# Nanobody design against a DUF4286 domain-containing protein from Marinilabiliaceae

Target sequence: MPNKYIFNVSFYMDPSYFSKWESWIERELFPLAGHLNPGNSHEVFEVLSGVNQGMKVFSVQFICKDEFQLDRLQKGLIPLFNLFKQQFGEEVTYFESVLKKVQ

Starting nanobody (both chains numbered sequentially): QVKLQESGGGLVQPGGSLRLSCASSVPIDNFYFMGWYRQAPGKQRELVAGITTDGLALYADSVKGRFTISRDDAKNTVFLQMNSLTTEDTAVYYCNADDLGRPSIPGYWGQGTQVTVSS

Backbone model:
């Protein structure tokens, strides 16, 4: 079954960091993800429920056709997320999750 | 067994340059990622620069424009050219390589090479 997985990263930030973060995903995250998986598809969502007042939460989802594409993102993005932590500190935090398509 | 050996560290004046080398005992095209980390006294180890198998380079903001990472697959070696050095670049520099699958996050690490930037 194609597109069996989504690699998701949820980012948590004060709205004042949105422009810096948006520039970062466009300049750094998406190019590296495309290098790791050529033709990579992604979507960016704002999370509207369960969000603390004054915060923004964004879900960045990479569509992976199989376990190999998923593995390449999970491993290949680690160095970039190390740099992300250095650049953003605690001002923008994130957590990763994996979704498997069941239908 | 994978072994990584750093060389090229030393004492240099501010504004000077050094070139670090990391020689691998195995072909470096086996690694998804190779990188240079550094650790100054009392600080956390931080990624400075990294390079993928296909040659895509990543840099910490603090070194962009001054440092260049490169690879020579024929020599199984990754290089870090460090220009315009400042005292804030003083640290032990470690080479790192990662070739492994999903169940572990192992890396191979060198023993480190000292870089000291001082007048």
């Amino acid at each position: 079954m194609p597109n069996k997985y989504i690699f998701n990263v949820s980012f948590y930030m004060d709205p004042s960091y949105f422009s810096k973060w948006e520039s970062w995903i466009e300049r750094e995250l998406f190019p590296l993800a495309g290098h790791l998986n050529p033709g990579n598809s992604h979507e960016v969502f704002e999370v509207l429920s369960g969000v603390n007042q004054g915060m923004k939460v964004f879900s960045v989802q990479f569509i992976c056709k199989d376990e190999f594409q998923l593995d390449r993102l999970q491993k290949g993005l680690i160095p970039l997320f190390n740099l992300f932590k250095q650049q953003f500190g605690e001002e923008v935090t994130y957590f990763e999750s994996v979704l498997k398509k069941v239908q | 067994q994978v072994k990584l050996q750093e060389s090229g560290g030393g004492l240099v004046q501010p504004g000077g340059s050094l070139r670090l080398s990391c020689a691998s005992s195995v072909p470096i095209d086996n690694f998804y990622f190779m990188g240079w980390y550094r650790q100054a006294p009392g600080k956390q180890r931080e990624l400075v620069a990294g390079i993928t198998t296909d040659g895509l380079a990543l840099y910490a903001d603090s070194v962009k424009g001054r440092f260049t990472i490169s690879r020579d697959d024929a020599k199984n070696t990754v290089f870090l050219q460090m220009n315009s050095l400042t005292t804030e670049d003083t640290a032990v520099y470690y080479c790192n390589a990662d070739d492994l699958g999903r169940p572990s996050i192992p890396g191979y690490w060198g023993q480190g090479t000292q870089v000291t930037v001082s007048s």

All structures here were predicted, and every binding outcome was computed from them rather than measured.

## Step 1: p.Tyr32Phe + p.Arg102Val

Predicted affinity held about level, so the starting design remained the parent. In the binder's CDR1, Tyr32 had grazed target Arg72, whereas the less polar Phe32 settled against target Leu36 and Gly76. In CDR3, valine gave up Arg102's faint contact with target Lys75.

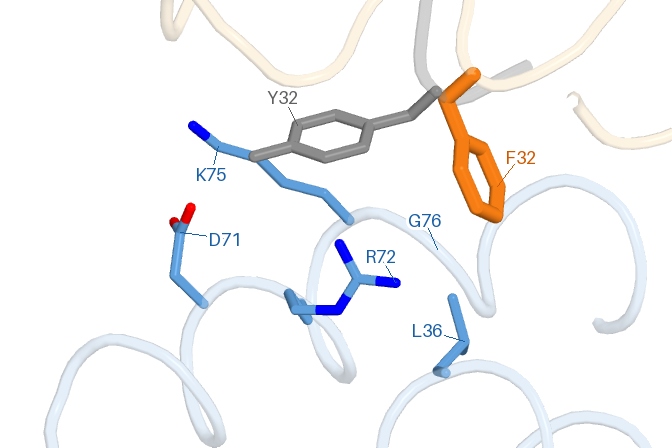
Close-up of p.Tyr32Phe near target Leu36, Arg72 and Gly76, with the old side chain gray, the new one orange and target residues blue. Only one of the repeated predictions is pictured each time, with dashes for its possible hydrogen bonds; only those that persist from model to model count as bonds in the text.

## Step 2: p.Asp54Asn + p.Asp99Trp

This pair was computed to be unfavorable and was dropped. Asp54 in CDR2 had rested against target His35, while Asp99 in CDR3 had no lasting target contact. The variant could not be placed confidently, leaving the effects of removing these charges and adding a bulky ring unresolved.

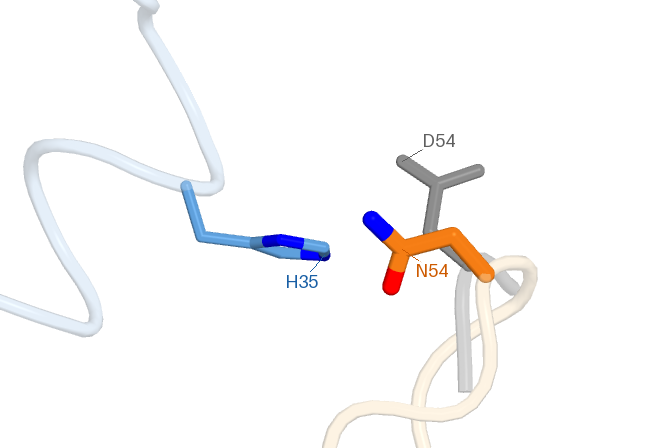
The p.Asp54Asn swap beside target His35, with the variant overlaid on the parent's pose.

## Step 3: p.Asp54Asn + p.Gly101Lys

The parent stayed, as predicted affinity hardly moved. Asn54 still lay against target His35, suggesting that this contact needed no charge and that Trp99 had been the likelier problem in step 2. Lys101 in CDR3 lost glycine's slight touch on target Lys75.

Elsewhere, binder Leu56 reached target Pro31, and binder Pro103 made a backbone hydrogen bond to Lys75. Framework residues Leu47 and Asp61 lost their hydrogen bonds to target Gln86 and Gln87, perhaps offsetting those gains.

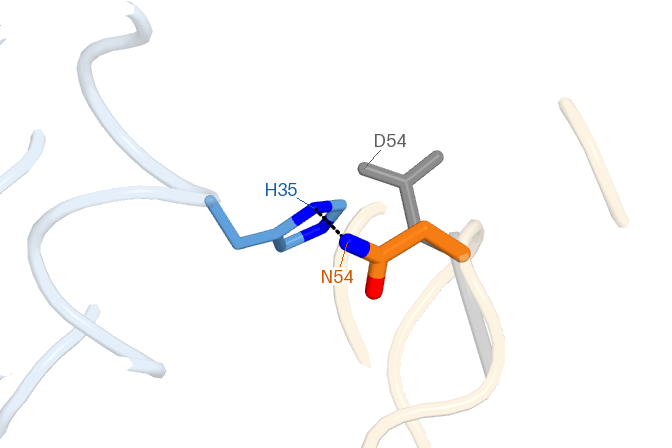
The p.Asp54Asn swap beside target His35, with the parent overlaid on the new pose.

## Step 4: p.Asp54Thr + p.Tyr59Leu

Predicted affinity fell, and both CDR2 swaps were discarded. Asp54 had contacted target His35, and Tyr59 had just brushed target Leu83. Threonine branches near the backbone and leucine lacks tyrosine's ring, but without a reliable pose neither could be blamed.

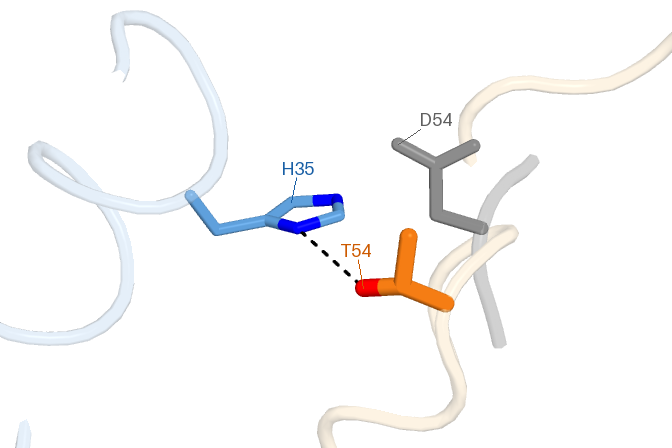
Position 54 in p.Asp54Thr, shown with target His35.

## Step 5: p.Tyr32Asp + p.Thr52Lys

These swaps were computed to be unfavorable, leaving the parent in place. Thr52 in CDR2 had nestled against target His35 and hydrogen-bonded to it. A long, charged lysine may have fitted poorly there, or Asp32 may have disliked the surface near target Leu36. The pose was too uncertain to tell.

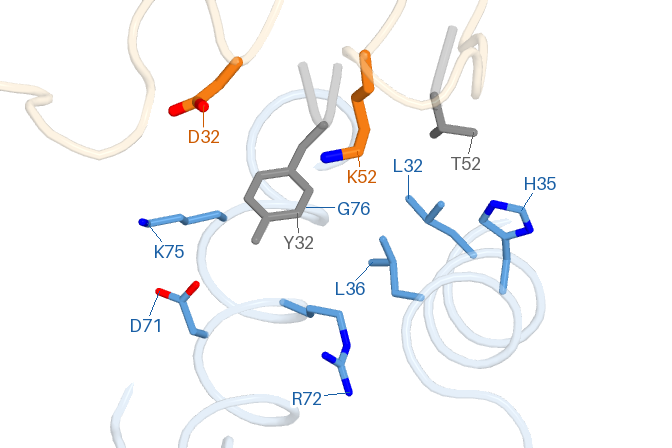
The p.Thr52Lys and p.Tyr32Asp swaps with target Leu32, His35, Leu36 and Arg72.

## Step 6: p.Leu56Ile + p.Tyr59Phe

Predicted affinity was essentially unchanged, and neither swap was kept. In CDR2, Leu56 had covered target Leu32 and His35, while its isomer reached only His35. Phe59 skimmed target Leu83 as tyrosine had, so the hydroxyl seemed dispensable.

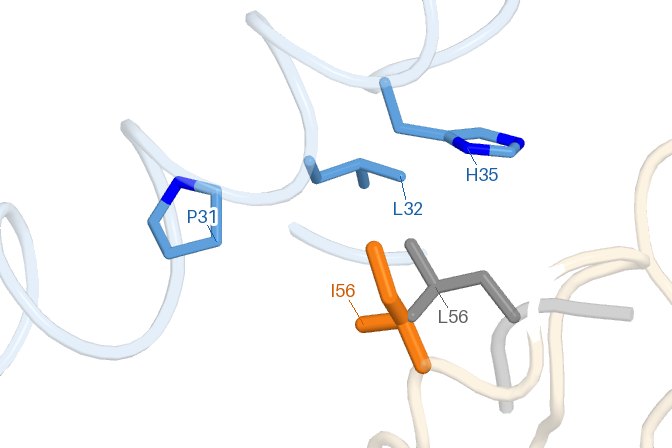
A view of p.Leu56Ile against target Pro31, Leu32 and His35.

## Step 7: p.Tyr32Trp + p.Gly101Asp

Predicted affinity rose, and this variant became the parent. Where Tyr32 had only grazed target Arg72, tryptophan's broad ring spread over target Leu36, Gly76 and Pro79. Binder Leu100 also gained contact with Arg72. Asp101 lost glycine's light touch on target Lys75, though its negative charge might have suited that basic neighborhood. The swaps shared the credit.

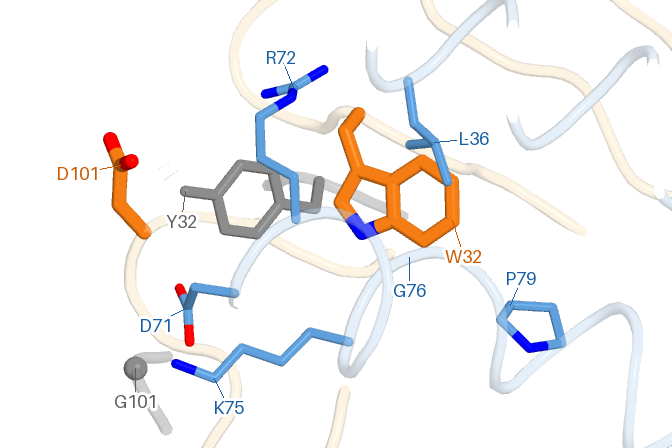
The p.Tyr32Trp and p.Gly101Asp swaps with target Leu36, Arg72, Lys75, Gly76 and Pro79.

## Step 8: p.Leu56Asn + p.Leu100Ile

Predicted affinity fell sharply, so the step 7 parent stood. Leu56 had leaned on target Leu32, and Leu100 in CDR3 on target Arg72. No trustworthy pose emerged. Polar asparagine is a poor partner for leucine, but isoleucine's different branching could also have hurt.

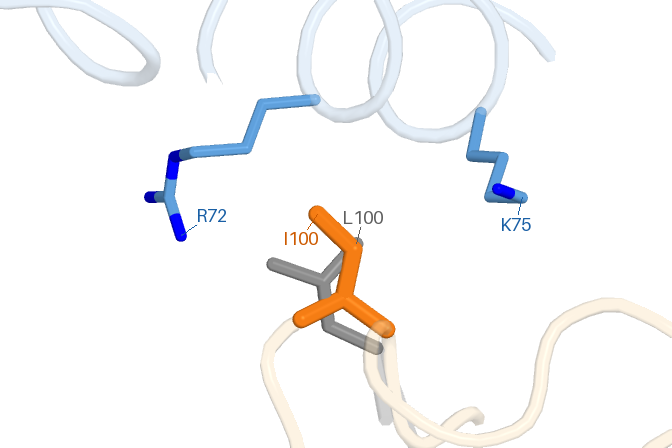
Close-up of p.Leu100Ile near target Arg72 and Lys75.

## Step 9: p.Leu56Phe + p.Ser104Gly

This combination was computed to be favorable and was carried forward. Leu56 had reached only target Leu32, whereas Phe56 spanned Pro31, Leu32 and His35, a helical surface suited to a flat ring. Binder Leu58 also engaged target Leu32, Pro79 and Leu80, although Thr52 lost its packing with His35 and Leu100 with Arg72.

Position 104 in CDR3 had no persistent target contact before or after. Wider hydrophobic packing was the likely benefit, but the glycine may have helped indirectly.

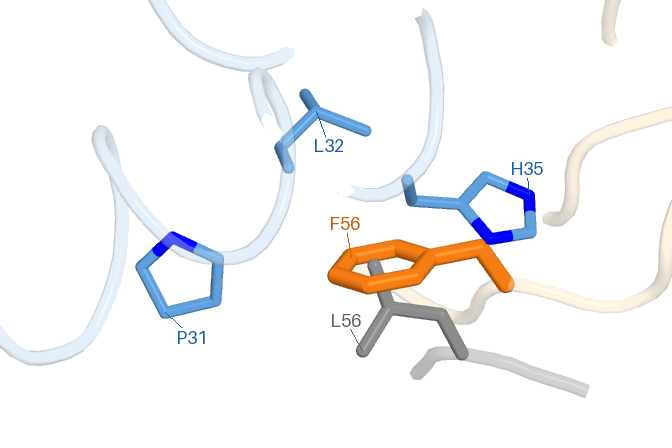
The p.Leu56Phe swap beside target Pro31, Leu32 and His35.

## Step 10: p.Phe56His + p.Leu100Gly

The step 9 parent was retained because predicted affinity fell. His56 touched the same target residues as phenylalanine, but with a smaller, more polar ring. Gly100 preserved leucine's backbone hydrogen bond to target Lys75 while losing the packing against it. Either change could have reduced nonpolar burial.

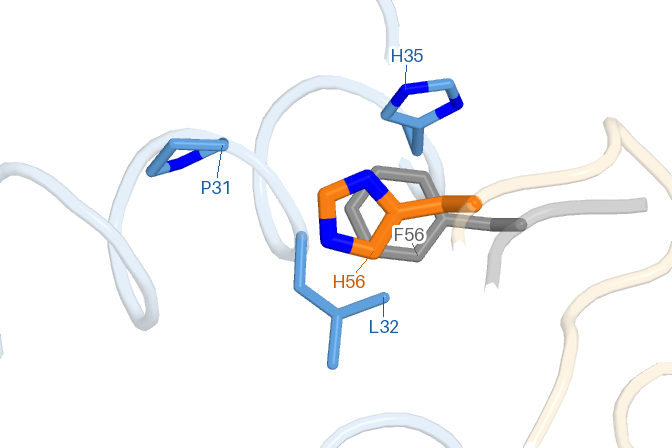
A view of p.Phe56His with target Pro31, Leu32 and His35.

## Step 11: p.Phe56Leu + p.Leu58Gly

A large fall in predicted affinity ruled this pair out, and no dependable pose was found. The swaps shrank the residue covering target Pro31, Leu32 and His35 and removed the CDR2 side chain bridging Leu32, Pro79 and Leu80. Since earlier parents had tolerated Leu56, losing Leu58 was the stronger suspect.

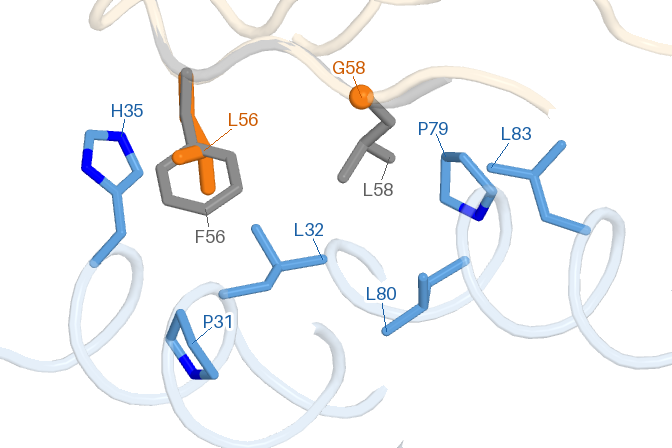
The p.Phe56Leu and p.Leu58Gly variant overlaid on the parent's pose, near target Leu32, His35, Pro79 and Leu80.

## Step 12: p.Phe33Tyr + p.Leu100Val

The pair was computed to be unfavorable and was set aside. In CDR1, Tyr33 sat against target Pro79 just as Phe33 had. The shorter Val100 only skimmed target Lys75, losing leucine's packing and backbone hydrogen bond. That was the visible cost, though the added hydroxyl may also have mattered.

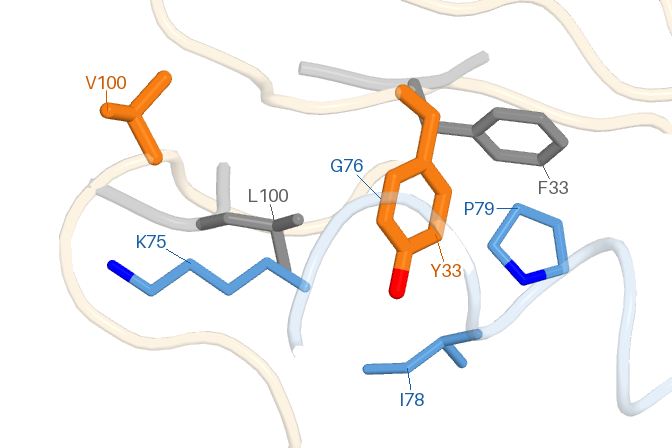
The p.Phe33Tyr and p.Leu100Val swaps near target Lys75 and Pro79.

## Step 13: p.Phe56Tyr + p.Ala57Pro

With a rise in predicted affinity, this variant took over as parent. Tyr56 kept the ring's contacts with target Pro31, Leu32 and His35 and added a hydrogen bond to the Leu32 backbone. Pro57, like alanine, made no sustained target contact, but it may have stiffened CDR2 between Tyr56 and Leu58. Their contributions were not separated.

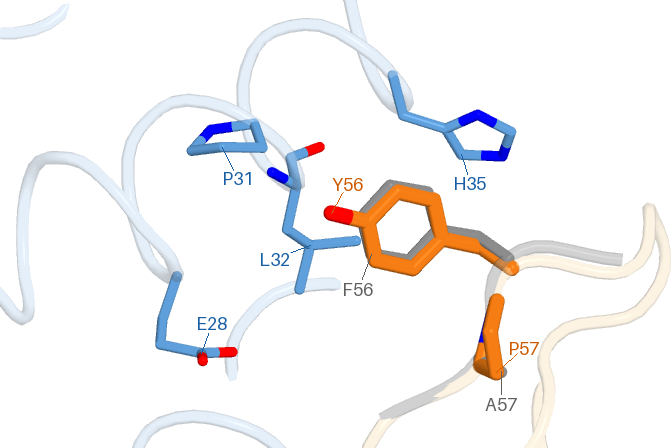
Close-up of p.Phe56Tyr and p.Ala57Pro with target Glu28, Pro31, Leu32 and His35.

## Step 14: p.Trp32Gln + p.Leu58Phe

These swaps were computed to be strongly unfavorable and were rejected. Trp32 no longer held a consistent target contact in this parent, and Gln32 made none either. Phe58 met target Leu32, Pro79 and Leu80 as leucine had, but the pose shifted. The ring may have been too bulky, or tryptophan may have been supporting the loops.

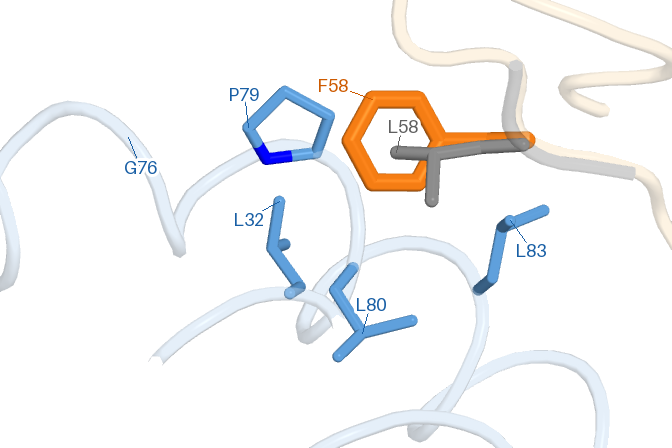
The p.Leu58Phe swap among target Leu32, Pro79, Leu80 and Leu83.

## Step 15: p.Tyr56Met + p.Asp101Gln

Predicted affinity fell steeply, leaving the step 13 parent in place. Met56 still touched target Pro31, Leu32 and His35, but lacked the rigid ring and the hydrogen bond to Leu32's backbone. Gln101 lost aspartate's charge and its marginal contact with target Lys75. Both losses could have contributed.

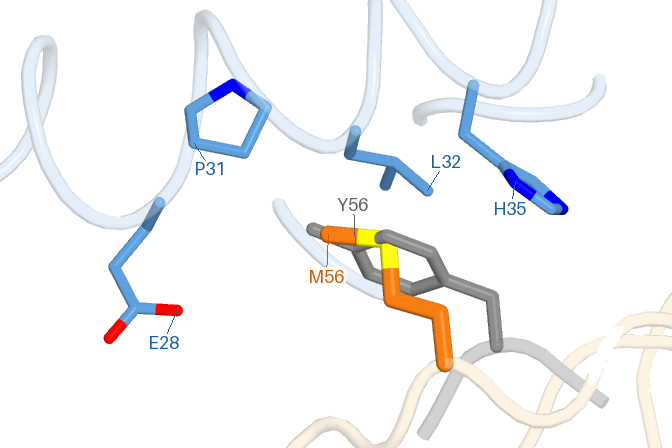
A view of p.Tyr56Met against target Glu28, Pro31, Leu32 and His35.

## Step 16: p.Leu100Met + p.Asp101Leu

The computed effect was neutral, so the parent stayed. Neither new residue maintained contact with target Lys75, which Leu100 had packed against and Asp101 had brushed. Those contacts, and the negative charge, therefore appeared nonessential, pointing toward Met56 as the main cost in step 15.

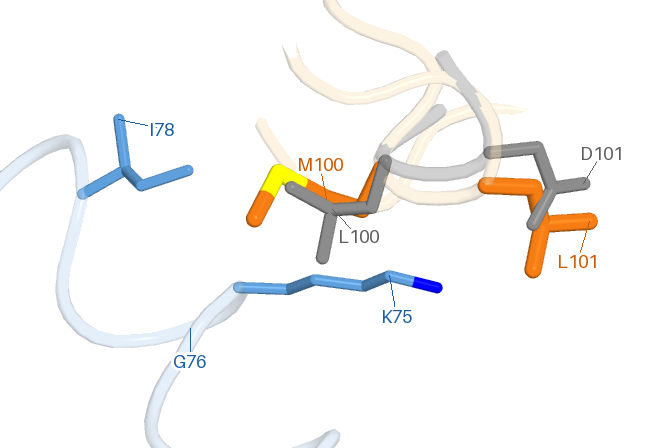
The p.Leu100Met and p.Asp101Leu swaps near target Lys75, Gly76 and Ile78.

## Step 17: p.Trp32Phe + p.Ile105Val

Neither swap was adopted, with predicted affinity about the same. Binder position 32 and CDR3 position 105 lacked stable target contacts both before and after, which may explain why smaller hydrophobic side chains were tolerated.

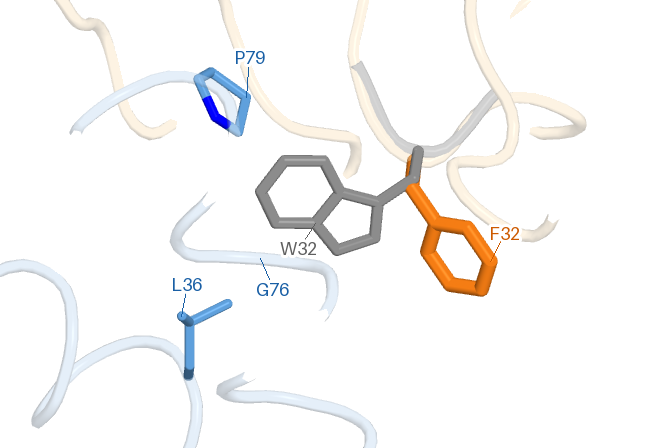
Close-up of p.Trp32Phe near target Leu36, Gly76 and Pro79.

## Step 18: p.Trp32Phe + p.Asp101Val

Here predicted affinity fell, and the parent was kept. Phe32 gained contact with target Lys75 and Gly76, while Val101 lost aspartate's slight touch on Lys75. Step 17 had tolerated Phe32, making valine the likelier cause. Because Leu101 had also been tolerated, valine's branching near the backbone was a better guess than the lost charge.

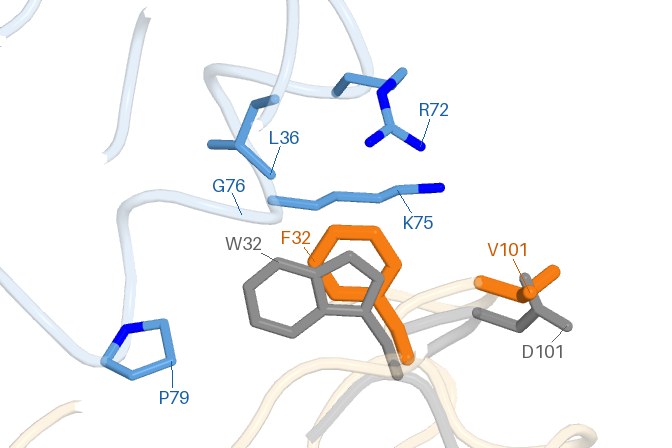
The p.Trp32Phe and p.Asp101Val swaps with target Leu36, Lys75, Gly76 and Pro79.

## Step 19: p.Asn30Arg + p.Ile105Val

Predicted affinity showed no clear change, and the parent remained. Neither CDR1 position 30 nor position 105 engaged the target steadily with either side chain. Binder Leu100 lost its packing on target Lys75, again without evident cost.

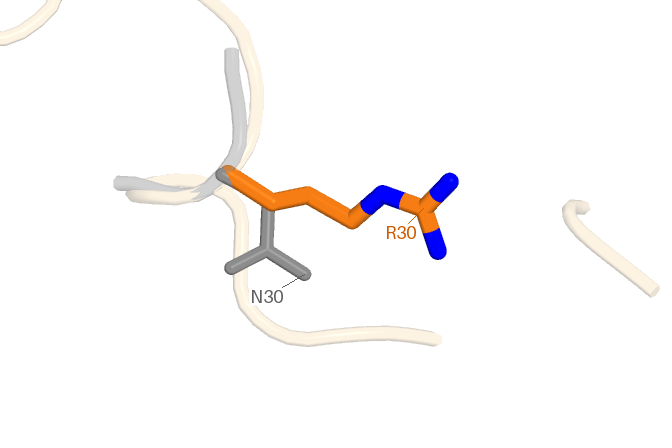
Close-up of p.Asn30Arg, with no target residue near enough to draw.

## What the predictions favor

The best design came from step 13 and carried p.Tyr32Trp + p.Leu56Tyr + p.Ala57Pro + p.Gly101Asp + p.Ser104Gly. Its predicted affinity was far above the start's, and its interface was modelled with confidence.

Final sequence: QVKLQESGGGLVQPGGSLRLSCASSVPIDNFWFMGWYRQAPGKQRELVAGITTDGYPLYADSVKGRFTISRDDAKNTVFLQMNSLTTEDTAVYYCNADDLDRPGIPGYWGQGTQVTVSS

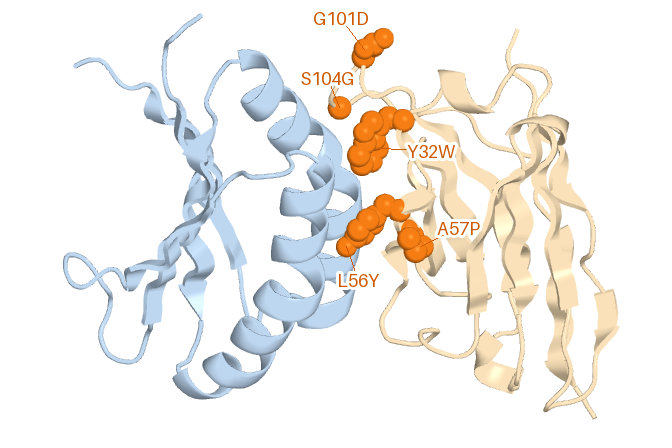
The final complex, with the target pale blue, the binder pale orange and side chains that differ from the start as orange spheres.

The predictions favor hydrophobic coverage of the target's helices, centered on CDR2. Binder position 56 did best with an aromatic ring over target Pro31, Leu32 and His35, especially hydrogen-bonding tyrosine beside Pro57. Position 58 suited leucine, bridging target Leu32, Pro79 and Leu80. Binder Phe33 covered Pro79, while framework Leu47 met Pro79, Asn82 and Leu83 and made a backbone hydrogen bond to Gln86.

Polar contacts completed the site: binder Asp54 hydrogen-bonded to target His35, Asp61 lay against Gln87, and Lys64 formed a salt bridge with Glu28. Binder Leu100 rested on target Lys75, though methionine was tolerated there.

With the caveat that swaps came in pairs, the predictions argue against nonaromatic residues at binder position 32, replacing Tyr56 with a flexible chain, glycine or phenylalanine at 58, and glycine or beta-branched residues at 100.